# Shaping a minibinder against MraZ

One phenylalanine stood out on the target, the transcriptional regulator MraZ from Bacteroidota: side chains from both the first and third helices of an 88-residue minibinder gathered around its ring.

Target sequence: MAFRQLLGEYDCKLDAKGRMRLPSGLINQLGEGEKHTLVINRGFEKCLVLYPEDVWKKISGEIDALNIYNRKNRNFARYFYRGAQELTMDSADRILLPKRLMEYAGIENEVILSAYNGRIEVWAQDEYDQMMEDEPMDFSDLADEVLGKIGQNSEE

Starting binder: MKKLTPEEIAERQRQVATLRLILQILLERYGLSGMLGVFKEMFVKNGSDDLPTPEQQAAFDAAVREVLRQERQAGHLLFKFEKELAAQ

Predicted complex (target, then binder):
Amino acid sequence: MAFRQLLGEYDCKLDAKGRMRLPSGLINQLGEGEKHTLVINRGFEKCLVLYPEDVWKKISGEIDALNIYNRKNRNFARYFYRGAQELTMDSADRILLPKRLMEYAGIENEVILSAYNGRIEVWAQDEYDQMMEDEPMDFSDLADEVLGKIGQNSEE
Amino acid sequence: MKKLTPEEIAERQRQVATLRLILQILLERYGLSGMLGVFKEMFVKNGSDDLPTPEQQAAFDAAVREVLRQERQAGHLLFKFEKELAAQ
């Protein structure tokens, strides 16, 4: 299964109500039938994640494939879905960020959208800048980590 | 803005192709489906009705962060290099 590859880094601002307009570069990449509905959830870092609806349906399908007769699997599925919230773009391509999620991510006004591999991360500007300072951006090291280690992992 | 020599342009094009391959590998092996598989295995193999311990949650979060870091770095470099090439 392949997701549409989302790519790009975009500066955005929230209005006083917590709405932001999605950039046309991302909207053009979202695909046809799913761009009007997104799912937002907490990220694993101090950020939020926007999932196109088709990507979220894939996650839901994998969680639903768990053996639901196991009570732990059902409890986990409810835990996983508990944090997610559907967002609908309005006619001006704006979405409203829920206040509790903005507080979690430290978002007040200035936002960076960072898109890759089918989803969009939503960062407060300051948190994004700090994260980028802490993470090296060396092509050679990245290629070695992903391509070199994978090739060696299958042998003793 | 830097002007690239023809050899530098060719190297950037190869790097772009490599970054697209990296993103494809990460999506197939460690993307959302792969990470959900790891997550399911951690919780299902415990065989307990208990919630994950803080250590189990932290270990899962760390594994997810590592893949996300690699994906983010690949995406950022790809976007940067494509912009650099377009400016030539």

That residue was target Phe139, surrounded by binder Gln15, Thr18, Leu19, Leu77 and Phe81. All structures here were modelled, and all binding effects computed from them rather than measured. Each step was compared with the baseline, the best design up to that point.

## 1. Position 72

In a word, predicted binding with arginine 72 to tryptophan was worse, and by far. On helix 3, binder Arg72 had formed salt bridges with target Glu45, Glu121 and Glu135 and lain against Tyr116 and Met131. The variant had no reliable pose, probably because a bulky, neutral ring could not satisfy that acidic cluster.

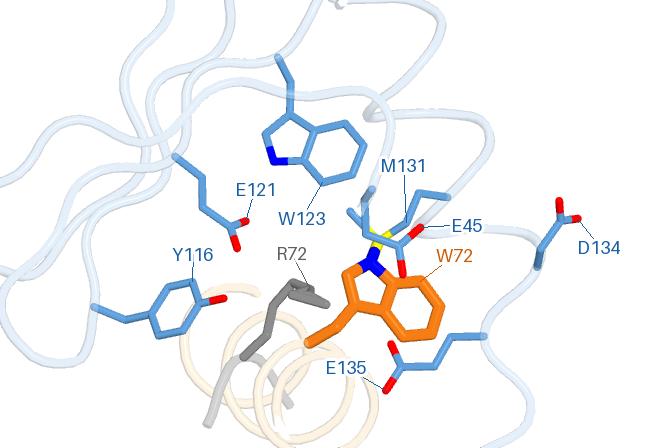
Arginine 72 (gray) to tryptophan (orange), with target residues including Glu45, Glu121 and Glu135 in blue. The close-ups each come from a single predicted structure, whose polar contacts are dashed; a bond that most other predictions lack is treated as absent in the text.

## 2. Position 73

As a result of changing glutamine 73 to phenylalanine, predicted affinity fell sharply. The helix 3 glutamine had rested against target Met137 and Leu142. Despite those hydrophobic neighbours, the variant could not be placed confidently; perhaps the ring lacked room.

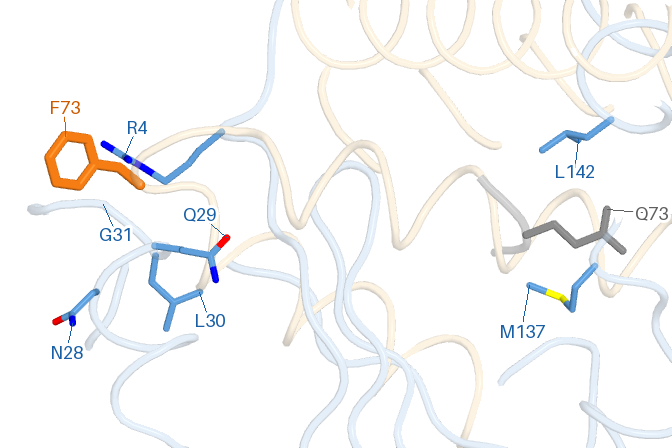
Glutamine 73 to phenylalanine, overlaid on the earlier pose, with target Met137 and Leu142.

## 3. Positions 21, 49 and 71

The takeaway for leucine 21 to valine, aspartate 49 to glycine and glutamate 71 to lysine was that predicted binding improved. Binder position 21 lost a glancing contact with target Leu147, and loop position 49 its salt bridge with target Arg71. On helix 3, Lys71 stayed against target Tyr116 and Asn117 without the glutamate's bridge to Arg119.

Meanwhile, binder Ser33 and Met35 reached target Phe80. This packing may have outweighed the lost charge pairs, though no single substitution could be credited. All three entered the baseline.

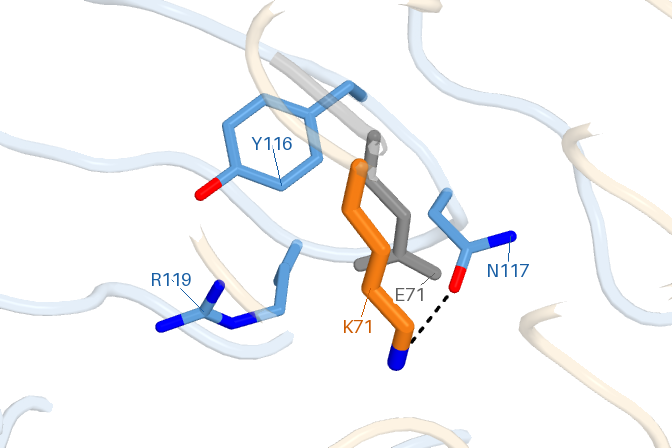
Glutamate 71 to lysine, with target Tyr116, Asn117 and Arg119.

## 4. Position 68

Leucine 68 to phenylalanine amounted to a large downgrade in predicted binding. The helix 3 leucine had packed against target Phe44, whereas the ring only grazed target Tyr116, Asn117 and Arg119. Shape apparently mattered more than hydrophobic bulk.

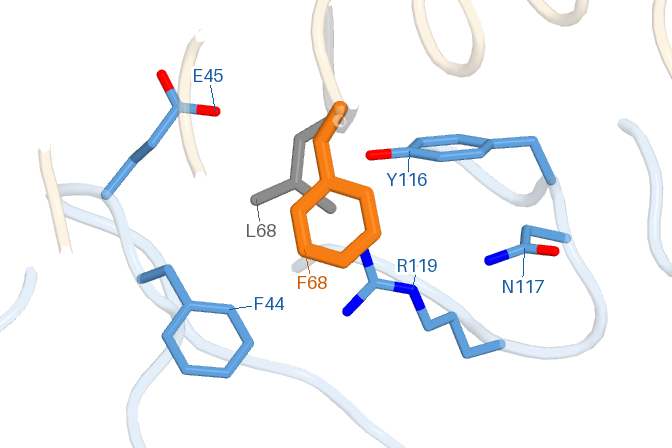
Leucine 68 to phenylalanine, with target Phe44, Tyr116, Asn117 and Arg119.

## 5. Position 79

With phenylalanine 79 changed to isoleucine, the binder was predicted to fall far below the baseline. The ring, late in helix 3, had covered target Leu7, Gly8 and Glu9, where a loop entered a strand. No dependable pose emerged, suggesting that a flat ring suited this surface better than a branched chain.

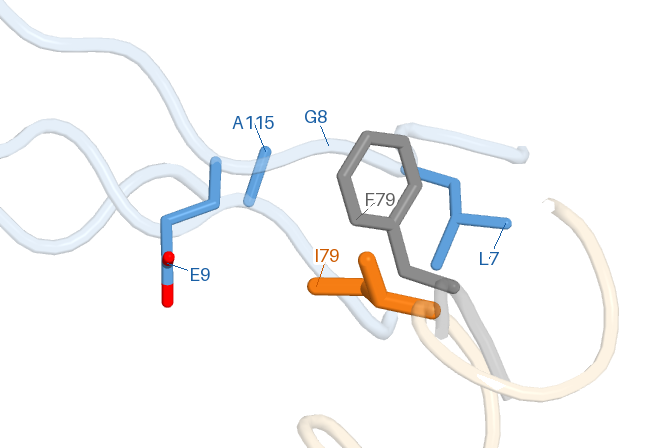
Phenylalanine 79 to isoleucine, with target Leu7, Gly8 and Glu9.

## 6. Positions 23, 66 and 73

In short, the prediction for leucine 23 to glycine, glutamate 66 to aspartate and glutamine 73 to methionine was much worse. Binder Leu23 had brushed target Asn117, Glu66 had sat near the like-charged target Glu145, and Gln73 had met target Met137 and Leu142. The new pose was uncertain. Glycine may have loosened helix 1, but its effect was not isolated.

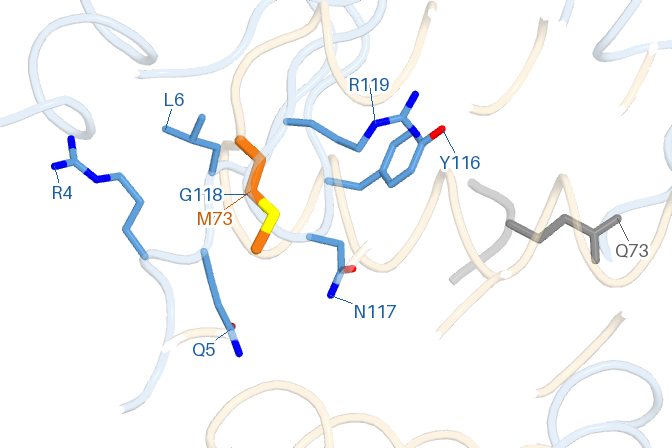
Glutamine 73 to methionine, overlaid on the earlier pose, with target Arg4, Gln5, Tyr116 and Asn117.

## 7. Positions 60, 69 and 79

After phenylalanine 60 to alanine, arginine 69 to methionine and phenylalanine 79 to arginine, computed affinity dropped steeply. Along helix 3, Ala60 lost a faint contact with target Phe76, and Met69 traded a bridge to target Glu145 for packing against Met131 and Met132. Binder Arg79 paired with target Asp11 but left Leu7 and Gly8. The pose shifted, and the new contacts evidently did not compensate.

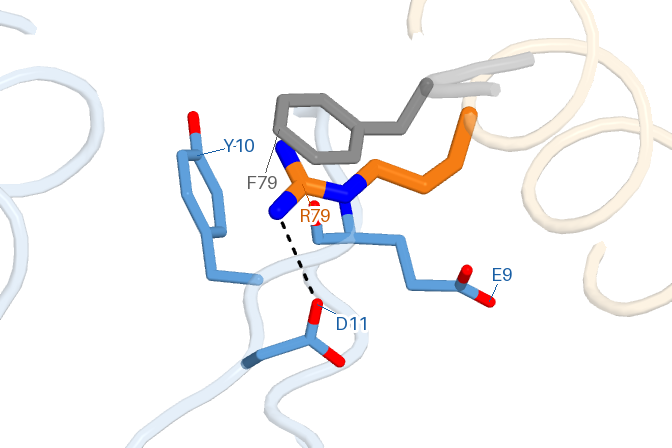
Phenylalanine 79 to arginine, the old binder overlaid on the new pose, with target Glu9, Tyr10 and Asp11.

## 8. Position 75

Glycine 75 to alanine was a major downgrade for modelled binding. The helix 3 glycine had skimmed target Leu7 and Tyr116. Alanine pressed against that tyrosine, while binder Lys71 lost its packing with target Asn117 and binder Arg72 its bridge to target Glu121. Even a methyl group may have displaced the helix.

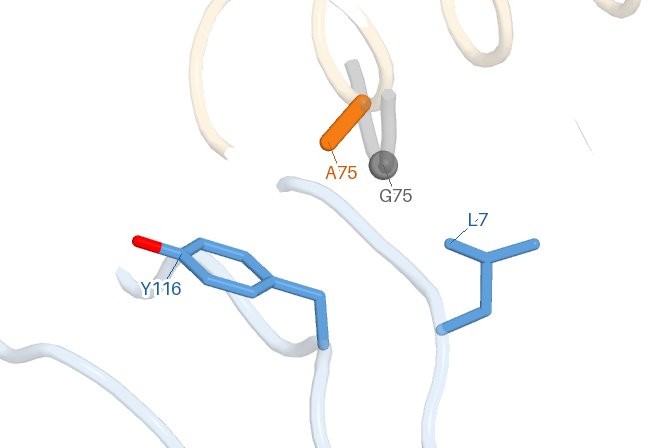
Glycine 75 to alanine, with target Leu7 and Tyr116.

## 9. Positions 15, 27 and 51

Carrying glutamine 15 to valine, leucine 27 to isoleucine and leucine 51 to glutamate, the binder greatly underperformed the baseline in prediction. On helix 1, Val15 kept target Phe139 and Ile27 settled against target Asn117. Loop residue Glu51 lost the leucine's contact with target Arg71, despite their opposite charges. Packing on target Phe80 also vanished, a possible contributor.

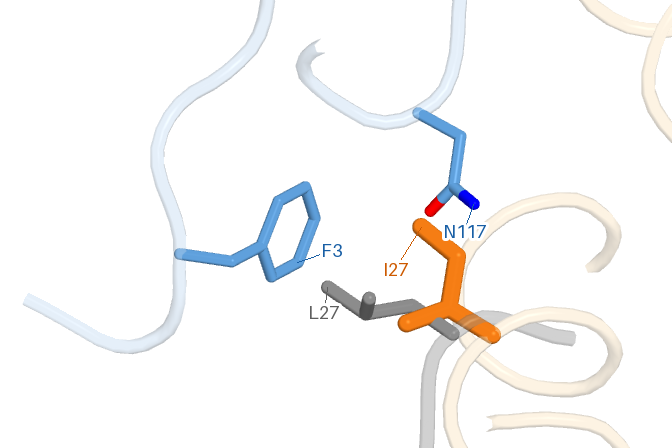
Leucine 27 to isoleucine, with target Phe3 and Asn117.

## 10. Positions 27, 36 and 73

The computed verdict on leucine 27 to lysine, leucine 36 to tyrosine and glutamine 73 to tyrosine was far worse. Binder Leu27 had only grazed the target, but Leu36, on helix 2, had fitted against target Glu62, Ile63 and Phe76. Crowding there or at binder position 73 was plausible, though no trustworthy pose was available to show it.

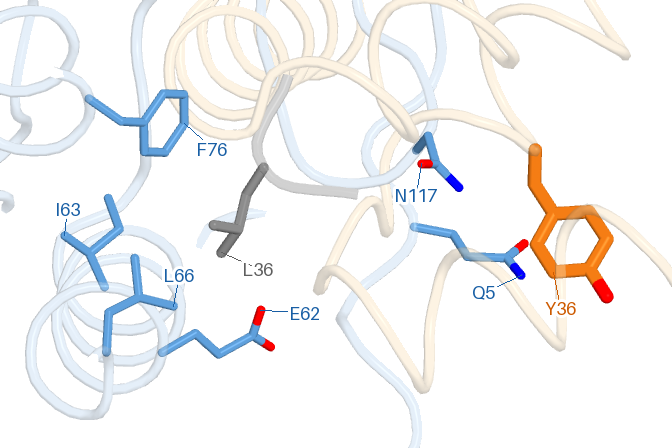
Leucine 36 to tyrosine, overlaid on the earlier pose, with target Glu62, Ile63 and Phe76.

## 11. Position 46

As a result of changing asparagine 46 to aspartate, predicted affinity increased. The helix 2 asparagine had lacked a steady partner; aspartate formed a salt bridge with target Lys72. Adding a complementary charge without extra bulk probably helped, and binder Leu32 and Ser33 also gained contacts with target Lys58 and Ile59, respectively. Asp46 joined the baseline.

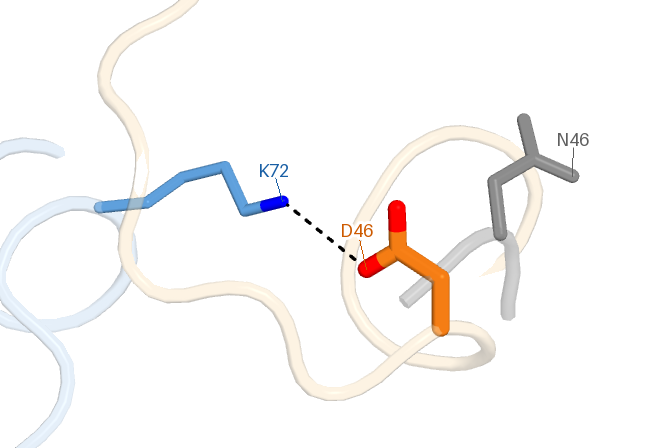
Asparagine 46 to aspartate, with target Lys72.

## 12. Position 27

The takeaway for leucine 27 to alanine was that predicted binding deteriorated badly. In this baseline the leucine had packed against target Phe3; alanine merely brushed target Asn117. The nearby binder loop also lost contacts with target Val55, Lys58 and Ile59, so the longer side chain may have braced this region.

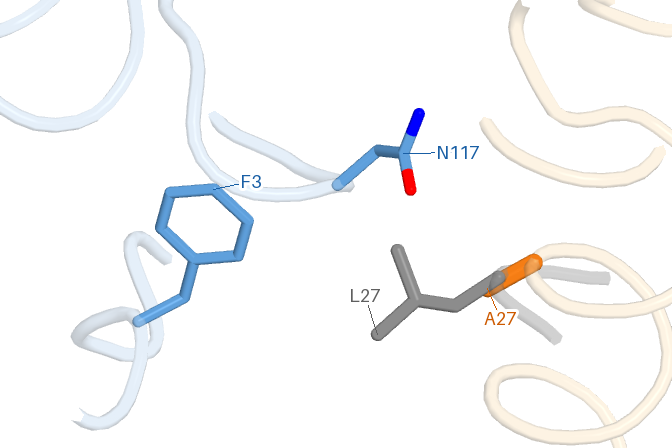
Leucine 27 to alanine, with target Phe3 and Asn117.

## 13. Position 35

Methionine 35 to glutamine was roughly neutral for predicted binding. On helix 2, methionine had lain among target Phe76, Tyr79 and Phe80, while glutamine met Phe44 and Phe76, perhaps a fair exchange. Binder Asp46 lost its salt bridge, a caution against treating that pair as essential. The baseline kept methionine.

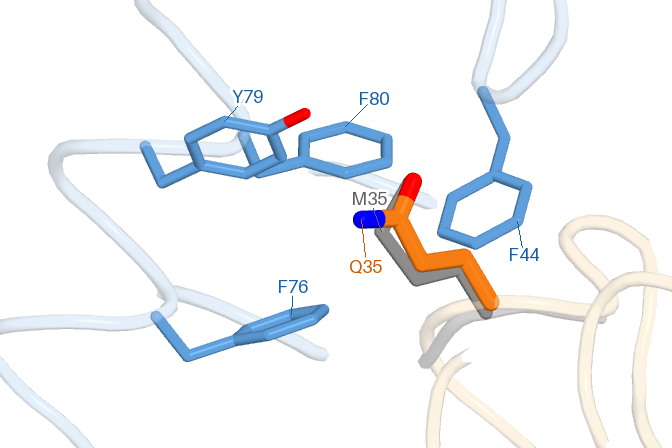
Methionine 35 to glutamine, with target Phe44, Phe76, Tyr79 and Phe80.

## 14. Positions 32, 68 and 77

With leucine 32 to valine, leucine 68 to phenylalanine and leucine 77 to glutamine in place, predicted binding trailed far behind the baseline. These leucines had covered hydrophobic patches around target Phe3, Phe44 and Phe139, respectively. The variant found no convincing pose. Binder Phe68, costly alone in step 4, may have been enough to explain the loss.

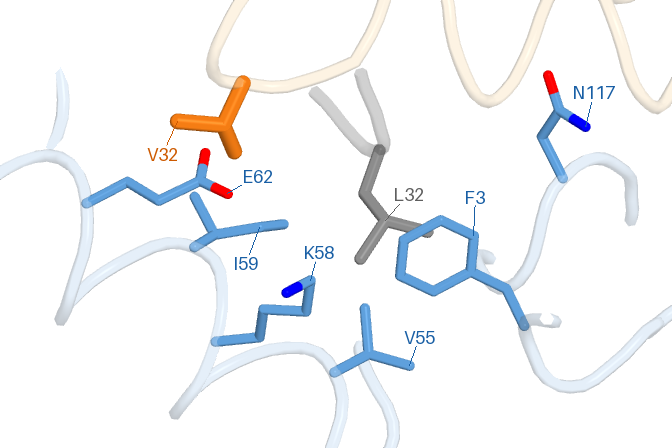
Leucine 32 to valine, overlaid on the earlier pose, with target Phe3, Val55, Lys58 and Ile59.

## 15. Positions 35, 65 and 69

Put briefly, methionine 35 to isoleucine, arginine 65 to aspartate and arginine 69 to glutamate made predicted binding much worse. In a shifted pose, binder Ile35 exchanged target Tyr79 and Phe80 for Phe44. The helix 3 arginines had engaged target Phe44, Glu135 and Glu145, but neither replacement held a contact. This acidic stretch of the target likely repelled the added carboxylates.

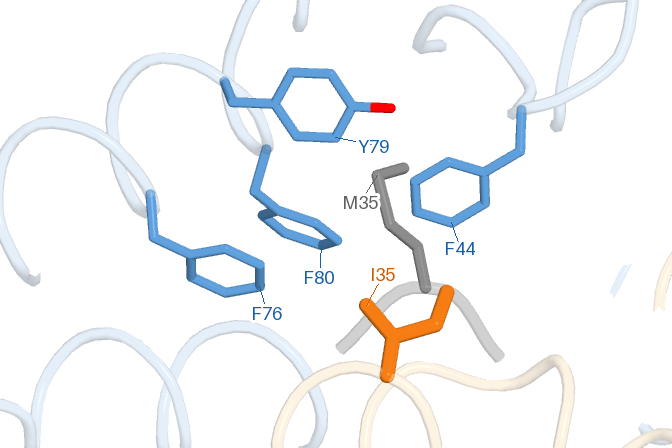
Methionine 35 to isoleucine, with target Phe44, Phe76, Tyr79 and Phe80.

## 16. Position 32

After leucine 32 to proline, expected affinity held about level. Proline kept the leucine's contacts with target Phe3, Val55 and Ile59, though not Lys58. The binder loop presumably accommodated its constrained backbone. The substitution was not carried forward.

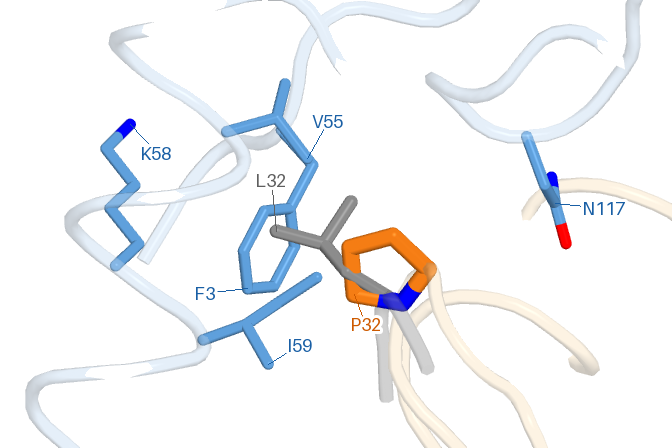
Leucine 32 to proline, with target Phe3, Val55, Lys58 and Ile59.

## 17. Positions 39, 50 and 82

The upshot of phenylalanine 39 to tyrosine, aspartate 50 to tyrosine and glutamate 82 to isoleucine was a severe decline in predicted binding. Binder Phe39, on helix 2, had nestled against target Lys72, Asn73 and Phe76; the other two residues had scarcely reached the target. Burying a hydroxyl may have been costly, but an unreliable pose left the cause open.

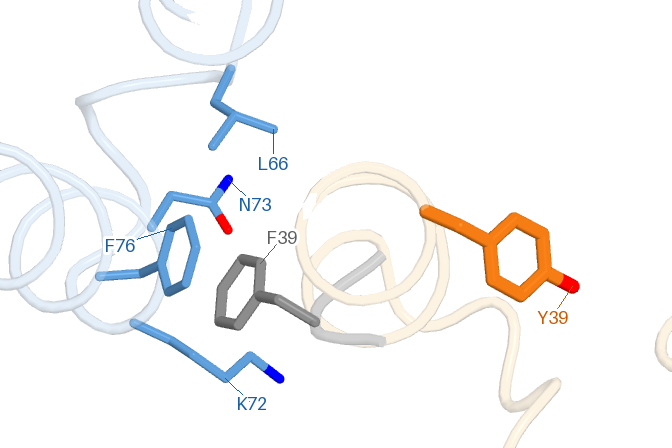
Phenylalanine 39 to tyrosine, overlaid on the earlier pose, with target Lys72, Asn73 and Phe76.

## 18. Positions 35, 66 and 77

Methionine 35 to leucine, glutamate 66 to arginine and leucine 77 to alanine together were a steep downgrade in predicted binding. Arginine might have relieved repulsion from target Glu145, but no credible pose resulted. Trimming binder Leu77 beside target Phe139, or branching position 35 among the target's aromatic rings, could have masked any benefit.

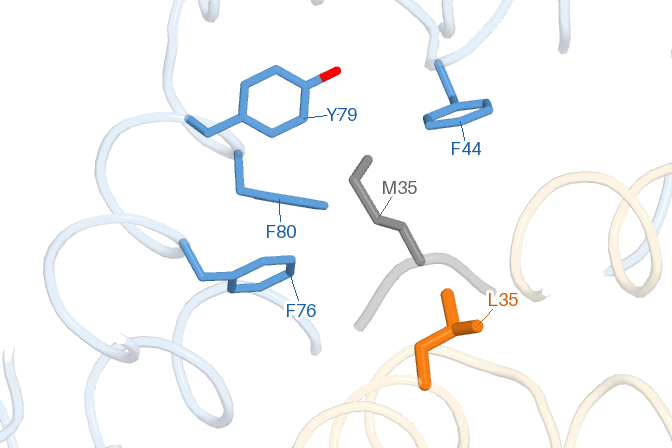
Methionine 35 to leucine, overlaid on the earlier pose, with target Phe76, Tyr79 and Phe80.

## What the predictions favored

The best design came from step 11 and was predicted to bind far better than the start, with a confidently modelled interface. It carried leucine 21 to valine, asparagine 46 to aspartate, aspartate 49 to glycine and glutamate 71 to lysine.

Final binder: MKKLTPEEIAERQRQVATLRVILQILLERYGLSGMLGVFKEMFVKDGSGDLPTPEQQAAFDAAVREVLRQKRQAGHLLFKFEKELAAQ

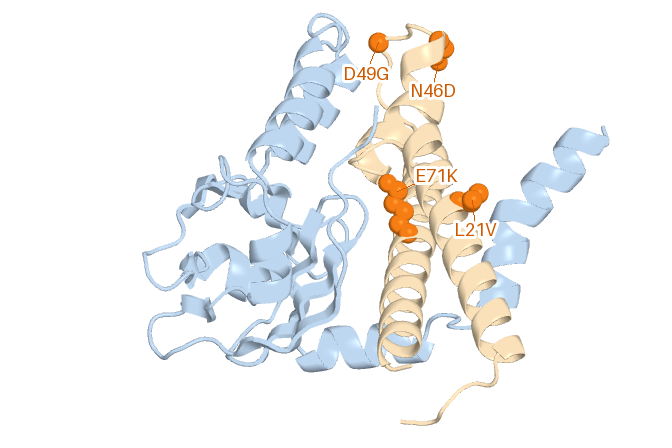
The final complex, with the target pale blue, the binder pale orange and the substituted side chains as orange spheres.

On binder helix 3, the predictions favored Arg72 in the target's glutamate cluster, leucine at 68 against target Phe44, tiny Gly75 beside target Tyr116, and a flat ring at 79 over target Leu7 to Glu9. They also preferred glutamine to an aromatic at binder position 73. Binder Arg69 and Leu77, facing target Glu145 and Phe139, looked worth keeping, though neither was changed alone.

Elsewhere, they favored binder Leu27 against target Phe3 and an aspartate at 46 near target Lys72, while binder positions 32 and 35 tolerated proline and glutamine, respectively. The changes to avoid, by these predictions, were added bulk on the close-fitting face of helix 3, shortened hydrophobic anchors, and loss of positive charge opposite the target's glutamates.